Scientist: The target is the hydrogenase maturation protease from a Gammaproteobacteria bacterium.

Target sequence: MKTDRSPLLVMGYGNPARGDDGLAPAFIERLRHLNLAGVETRVEYQLCVEYALELGNYERVVFVDASLETTPPFRHALLGPDAARHLDTHGLSPGALIFLAETLFGGVPSASLLAIRGYQFQPFVESLCPAAEKNLSLALEYFVGWIGKQYPRDALAGGV

Starting minibinder sequence: MEKILEKMSQEELKEVFKEAMREAAKEREKVKETGDPETIEILAAYREFMQAAFTVLVKTANQ

Backbone model:
């Protein structure tokens, strides 16, 4: 086990050129601009199996994606190992990635999924629809507050 | 592929899976740097193998 683990990784995945599938990249961009101490961000096109190698480097991981199925504006839920739907037309699921981390390496961070409701996923559209933009703003406001609950002394302190 | 993987012990399957992950991670970094078509094909092959291994792991985890 690493003795110098980072507190929080926020991993967003989605394709900015597919309309509202750009929600997670946009979320990460806005979150990154806040420069919150102890919060590492990553944006990827999709989740890949080999990411399981590094999840143990973090105490907590939050996956961020766009969803057609979640109740607007967003849903934030704890995420456990879930092999039932390990692959789909969009790639590896975050539950499957947690299953792999646990199964192959014996330990996982505390994990959750922030699913932001999207509406239009047409390819070659590089913008969010207005309803998705509103959901994004609400999700970010919520998430900053959620960080404050997890890290009450440091979340928004702006400490040096 | 899955039938061959199903004959492995769980420990052996996990070790080959981990090896494939490490190699895929290396190939992914090369793809980011160069976009070399041969490297893209190698990465795809590792991912195809890992998909089959994942399927077998899921079967044995659920018994």

Colleague: Every structure here, and every gain, loss or tie in binding, is computed rather than measured.

Scientist: Is the binder improved by A25G and F54L?

Colleague: It appears not; predicted binding worsens. At binder position 54, leucine keeps the target's F99 and L100 but loses A96. G25 no longer brushes the target's L53, and glycine tends to destabilize helices, so either substitution could be responsible. The starting sequence remains the working design.

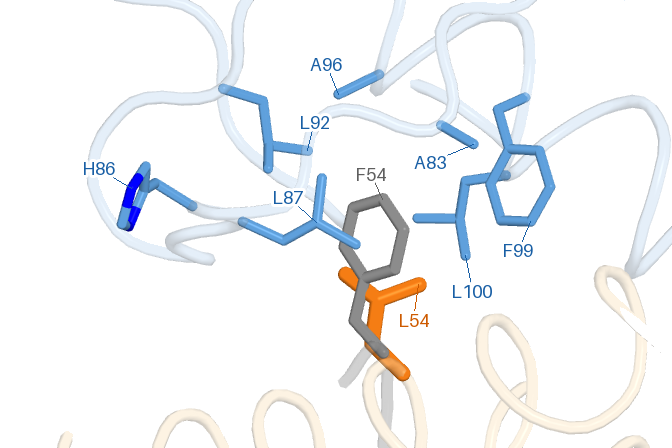
F54L near target A96, F99 and L100, with the old side chain gray, the new one orange and target residues blue. Only one of the repeated predictions is pictured each time, with dashes for its possible hydrogen bonds; the text goes by what most predictions agree on, which may be fewer bonds.

Scientist: Would a mutant with K14Q, R28F and M50W bind better or worse?

Colleague: Far worse, by prediction, with no reliable placement on the target. Originally the binder's K14 lies against target L104, M50 against V49, and R28 pairs with E44 and hydrogen-bonds to Y51. Phenylalanine cannot supply those polar links, and tryptophan may be too bulky, but that is inference.

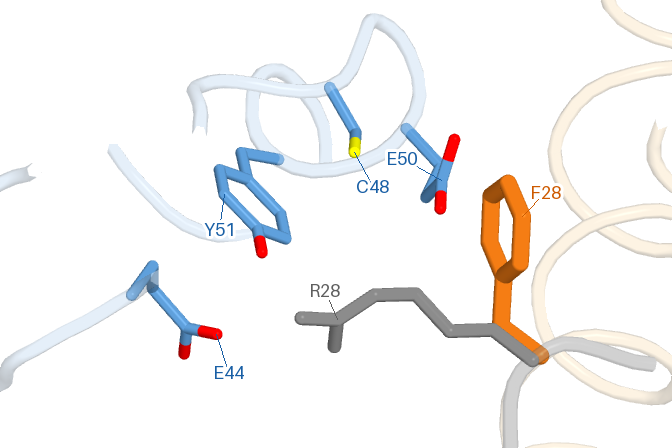
R28F laid onto the earlier design's pose, near target E44, C48, E50 and Y51.

Scientist: What is your verdict on F17L, F54P and T55S?

Colleague: Neither help nor hindrance, in the model. The binder's L17 only grazes target L104, where phenylalanine covered V49, L100 and L104. P54 keeps the ring's partners and adds target A83, while position 55 makes no lasting contact either way. Gains may offset losses, though proline in a helix deserves caution. The working design stays.

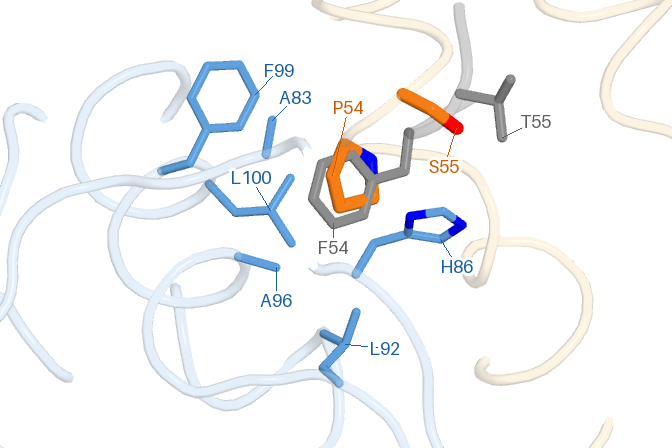
F54P and T55S, with target A83, A96, F99 and L100.

Scientist: Could A24N with R28V boost binding?

Colleague: No, the pair is predicted to reduce it. N24 hydrogen-bonds to target E50, where alanine simply packed, but the short, uncharged V28 gives up target E44 and Y51. The binder's F17 and M21 also slip off target V49. The new bond apparently cannot cover those losses.

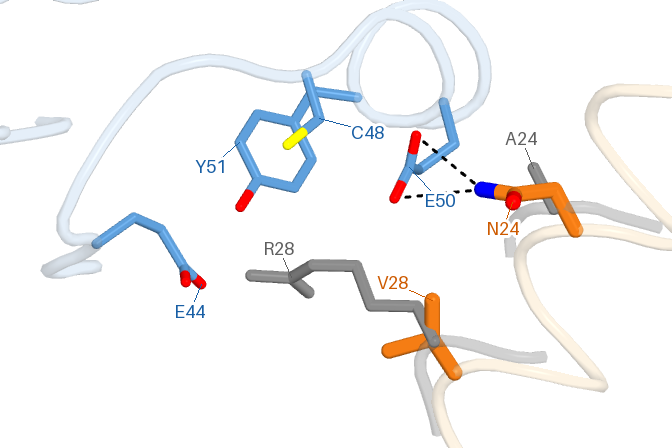
R28V and A24N, with target E44, C48, E50 and Y51.

Scientist: Do F17H and R47Q improve the binder?

Colleague: It appears not; computed binding falls. The more polar H17 holds target L104 but lets go of V49 and L100. Q47 turns a salt bridge with target E50 into a hydrogen bond and leaves C48. Both hydrophobic cover and charge pairing diminish, and either could matter.

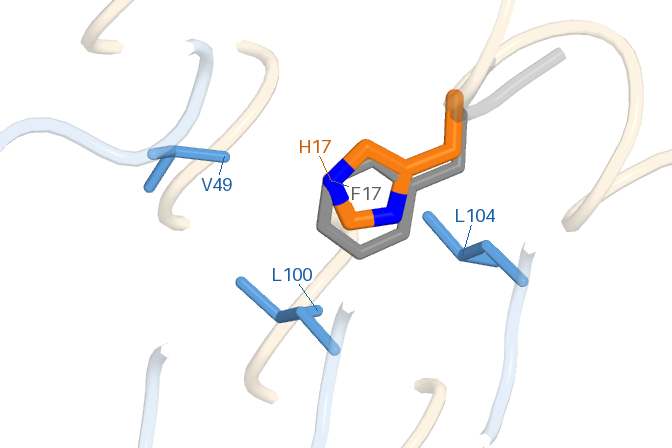
F17H, with target V49, L100 and L104.

Scientist: Should I expect better or worse from M21F and R28K?

Colleague: Much worse; the prediction finds no trustworthy binding arrangement. The binder's M21 normally nestles among target V49, E50, A52, L53, L104 and F105, where a rigid ring may not fit. K28 keeps the charge but lacks arginine's broad hydrogen-bonding head. Their effects can't be separated.

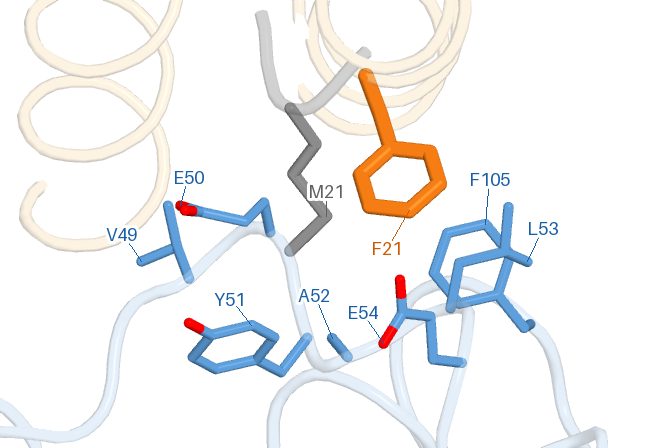
M21F, with target V49, E50, A52, L53 and F105.

Scientist: Are K18R and A25V a help or a hindrance?

Colleague: A predicted help, and this mutant becomes the working design. R18 does what lysine did, hydrogen-bonding to the target's L104 backbone and resting on L104 and F105. V25 sits against target E50 and L53, which alanine hardly reached, so better filling is a plausible explanation. Meanwhile the binder's R28 leaves target E44 and Y51 for a salt bridge with E54.

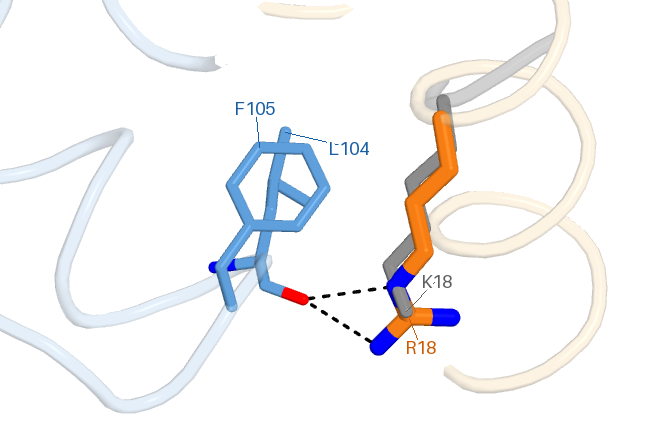
K18R, with target L104 and F105.

Scientist: Could M21I, F54Y and A61K strengthen binding?

Colleague: Yes, they are predicted to, and all three join the working design. Y54 keeps a ring on target A96, F99 and L100, trades L92 for L87, and hydrogen-bonds to the A83 backbone, which phenylalanine's side chain cannot do. K61 reaches target F99, where alanine by now has no stable contact. I21 drops target A52 and L104 but keeps V49, E50, L53 and F105. No single substitution can take the credit.

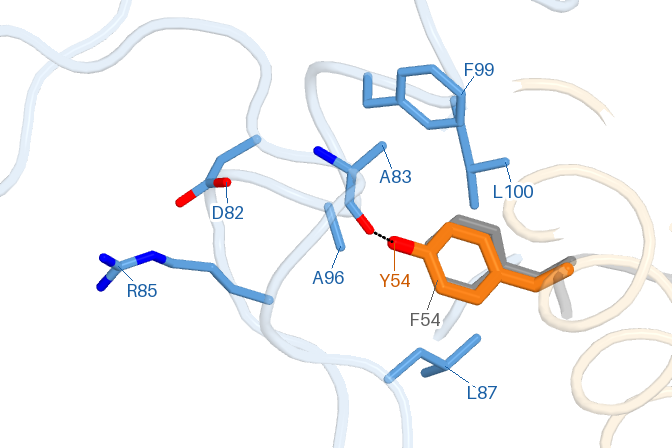
F54Y, with target A83, L87, A96, F99 and L100.

Scientist: Is that design improved by L5F, K14Q and M50T?

Colleague: It appears not; predicted binding worsens sharply. Binder position 5 stays off the interface, Q14 keeps target L104 but loses T103, and T50 still touches target V49. Such small contact changes don't explain so large a drop.

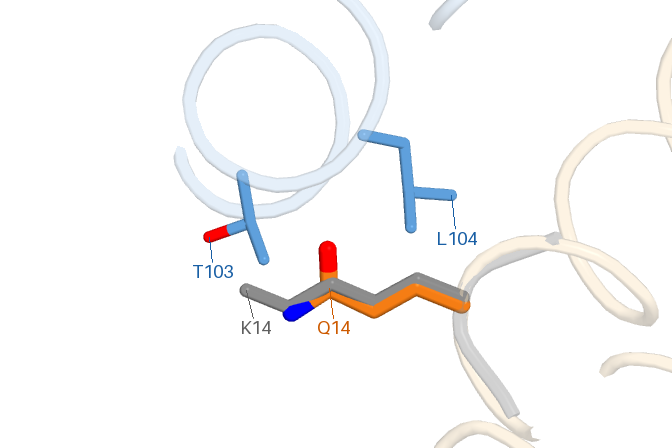
K14Q, with target T103 and L104.

Scientist: Is K14Q with E33A and K59A better or worse?

Colleague: Neither; modelled binding is about the same, so the working design stands. Q14 again loses target T103, and binder positions 33 and 59 have no regular partner before or after. Glutamine thus seems tolerable, which shifts suspicion for the previous drop toward L5F or M50T.

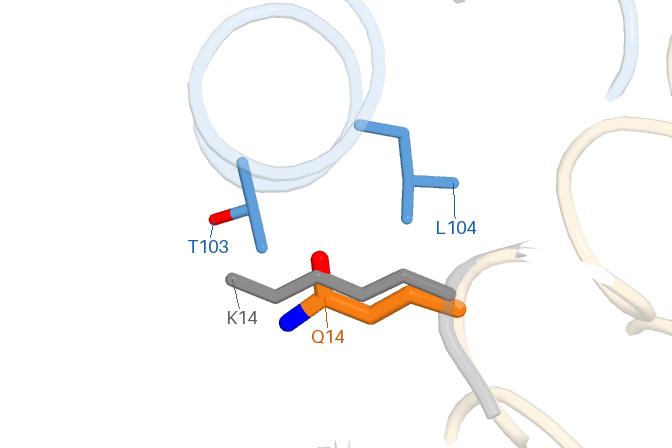
K14Q beside target T103 and L104.

Scientist: How do you judge R28N, R47K and Y54F?

Colleague: A hindrance, according to the prediction. N28 loses the salt bridge to target E54, though it also removes a positive charge near target R42. K47 still pairs with target E50 but leaves C48. F54 packs broadly yet lacks the hydroxyl for the target's A83 backbone. The lost polar links may outweigh that packing.

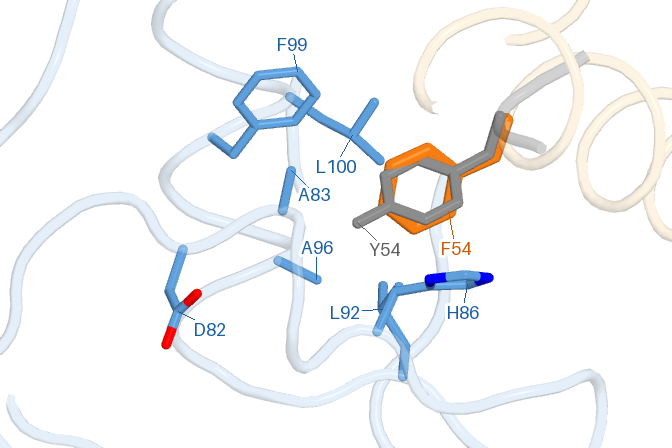
Y54F, with target A83, H86, L92, A96, F99 and L100.

Scientist: Could A24H and V58H boost binding?

Colleague: No, expected binding falls steeply. H24 hydrogen-bonds to target E50, and H58 to the backbone of A83 and A84, where the smaller originals just packed on E50 and A83. But the binder's K14, F17 and V25 lose target T103, V49 and L53, respectively. The larger side chains may push helix 2 out of position.

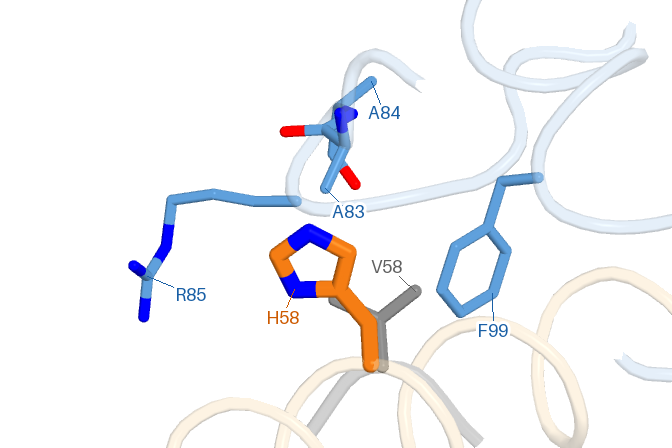
V58H, with target A83, A84, R85 and F99.

Scientist: Do R47K and V58I make an improvement?

Colleague: Apparently not; the computed binding weakens. K47 keeps its salt bridge to target E50 but swaps C48 for T89. I58 moves from target A83 to R85 and F99, and the binder's Y54 loses target A96. Even conservative substitutions seem to disturb how helix 3 sits.

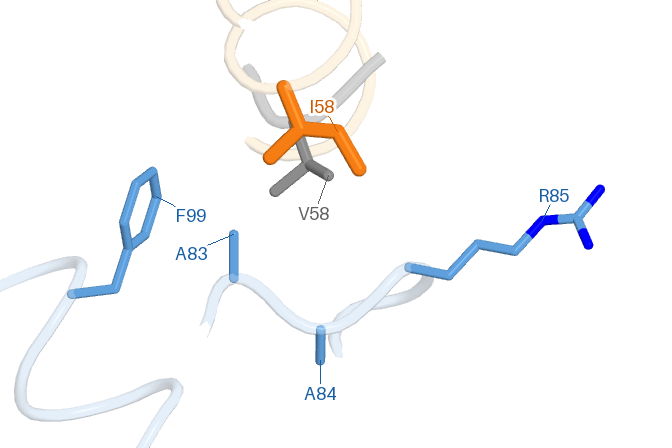
V58I, with target A83, A84, R85 and F99.

Scientist: If I order F49E, M50T and T60I, should I expect tighter or weaker binding?

Colleague: Far weaker, as modelled. Binder positions 49 and 60 don't engage the target, and T50 still meets target V49. Yet the binder's F17 loses target V49 and L100, and A24 loses E50. Threonine is shorter and less helix-friendly than methionine, and a charge replacing F49 might unsettle the binder's fold, so the damage could be indirect.

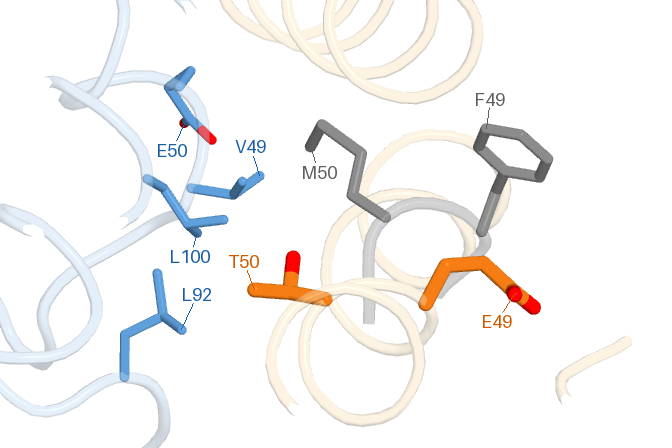
M50T and F49E, with target V49, E50, L92 and L100.

Scientist: What about V16L, M50T and Q51M: help, hindrance or neither?

Colleague: A predicted hindrance. Binder position 16 remains out of contact, while M51 packs against target V49, where glutamine only skimmed L87. T50 also touches V49, so the contacts don't explain the loss. M50T recurs in three weaker mutants, making it a suspect, though it never appears alone.

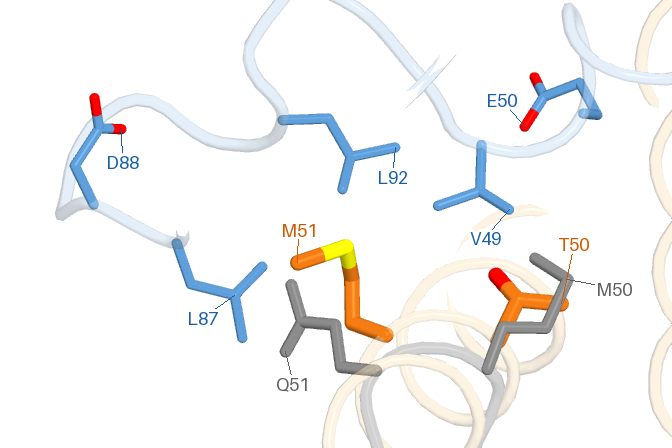
Q51M and M50T, with target V49, E50 and L87.

Scientist: Could I21Y, V25A and K61R raise affinity?

Colleague: No, predicted affinity drops a long way. Y21 hydrogen-bonds to the target's E50 backbone but loses V49. A25 gives up target E50 and L53, and R61 only brushes A83 and F99. The binder's R28 also loses its bridge to target E54. As with M21F, a ring at 21 may be too bulky, and shrinking 25 probably adds to the cost.

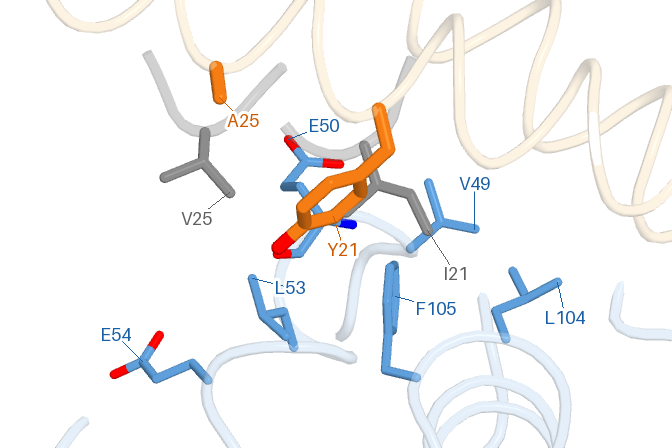
I21Y and V25A, with target V49, E50, L53 and F105.

Scientist: Is the binder improved by F17L, K32P and L57Y?

Colleague: It appears not; modelled binding declines. L17 retains target L104 but loses V49 and L100. Y57 rests on target F99 just as leucine did. P32 has no target partner but may disrupt helix 2. Since an earlier mutant carrying F17L held level, leucine can't be assigned the whole loss.

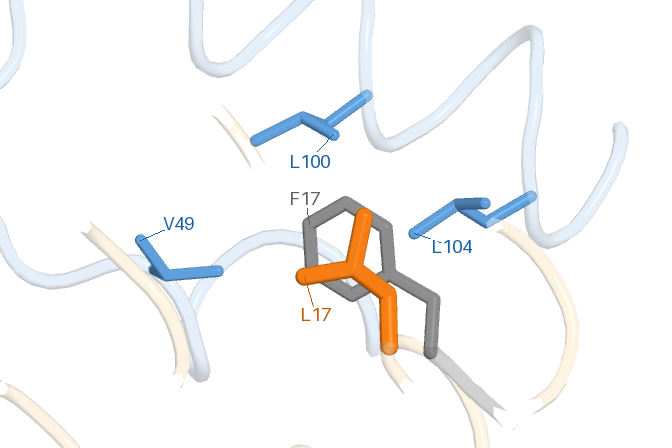
F17L, with target V49, L100 and L104.

Scientist: Does a mutant with L43H, Q51H and K61E bind better or worse?

Colleague: Worse, the prediction says. H43 gains a hydrogen bond to target E50 and H51 settles against L87, both barely reached before, while E61 keeps lysine's contact with F99. The contacts don't account for the drop, though reversing the charge at 61 could be unfavorable against this acidic target.

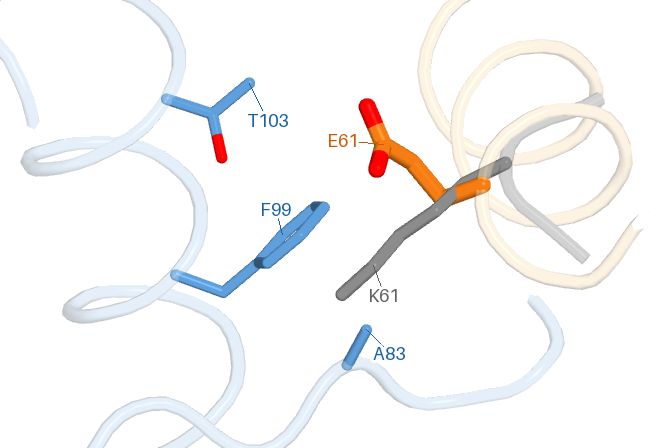
K61E, with target A83, F99 and T103.

Scientist: Which design comes out best overall?

Colleague: The working design, carrying K18R, M21I, A25V, F54Y and A61K. It is predicted to bind far better than the start, with a confidently modelled interface.

Final sequence: MEKILEKMSQEELKEVFREAIREAVKEREKVKETGDPETIEILAAYREFMQAAYTVLVKTKNQ

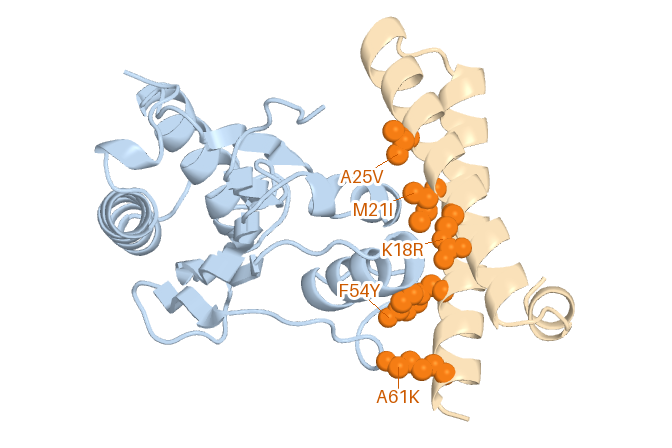
The whole final complex, with the target pale blue, the binder pale orange and side chains that differ from the start as orange spheres.

Scientist: So what does this target want from a binder?

Colleague: The predictions favor close hydrophobic packing with a few well-placed polar links. On binder helix 2, that means phenylalanine at 17 over target V49, L100 and L104, a nonaromatic hydrophobic residue at 21, alanine at 24, and valine at 25 against E50 and L53. Arginine or lysine at 18 reaches the target's L104 backbone, and arginine at 28 pairs with its E54.

On helix 3, they favor R47 against target E50, M50 on target V49, and Y54 covering A96, F99 and L100 while bonding to the A83 backbone. The binder's L57 and K61 flank target F99, and a compact V58 meets A83.

They disfavor rings at binder position 21, enlarging 24 or 58, and replacing R28, R47 or M50, although all these changes come bundled with others. Extra hydrogen bonds are no guarantee of better predicted binding, especially when packing around target V49 is lost.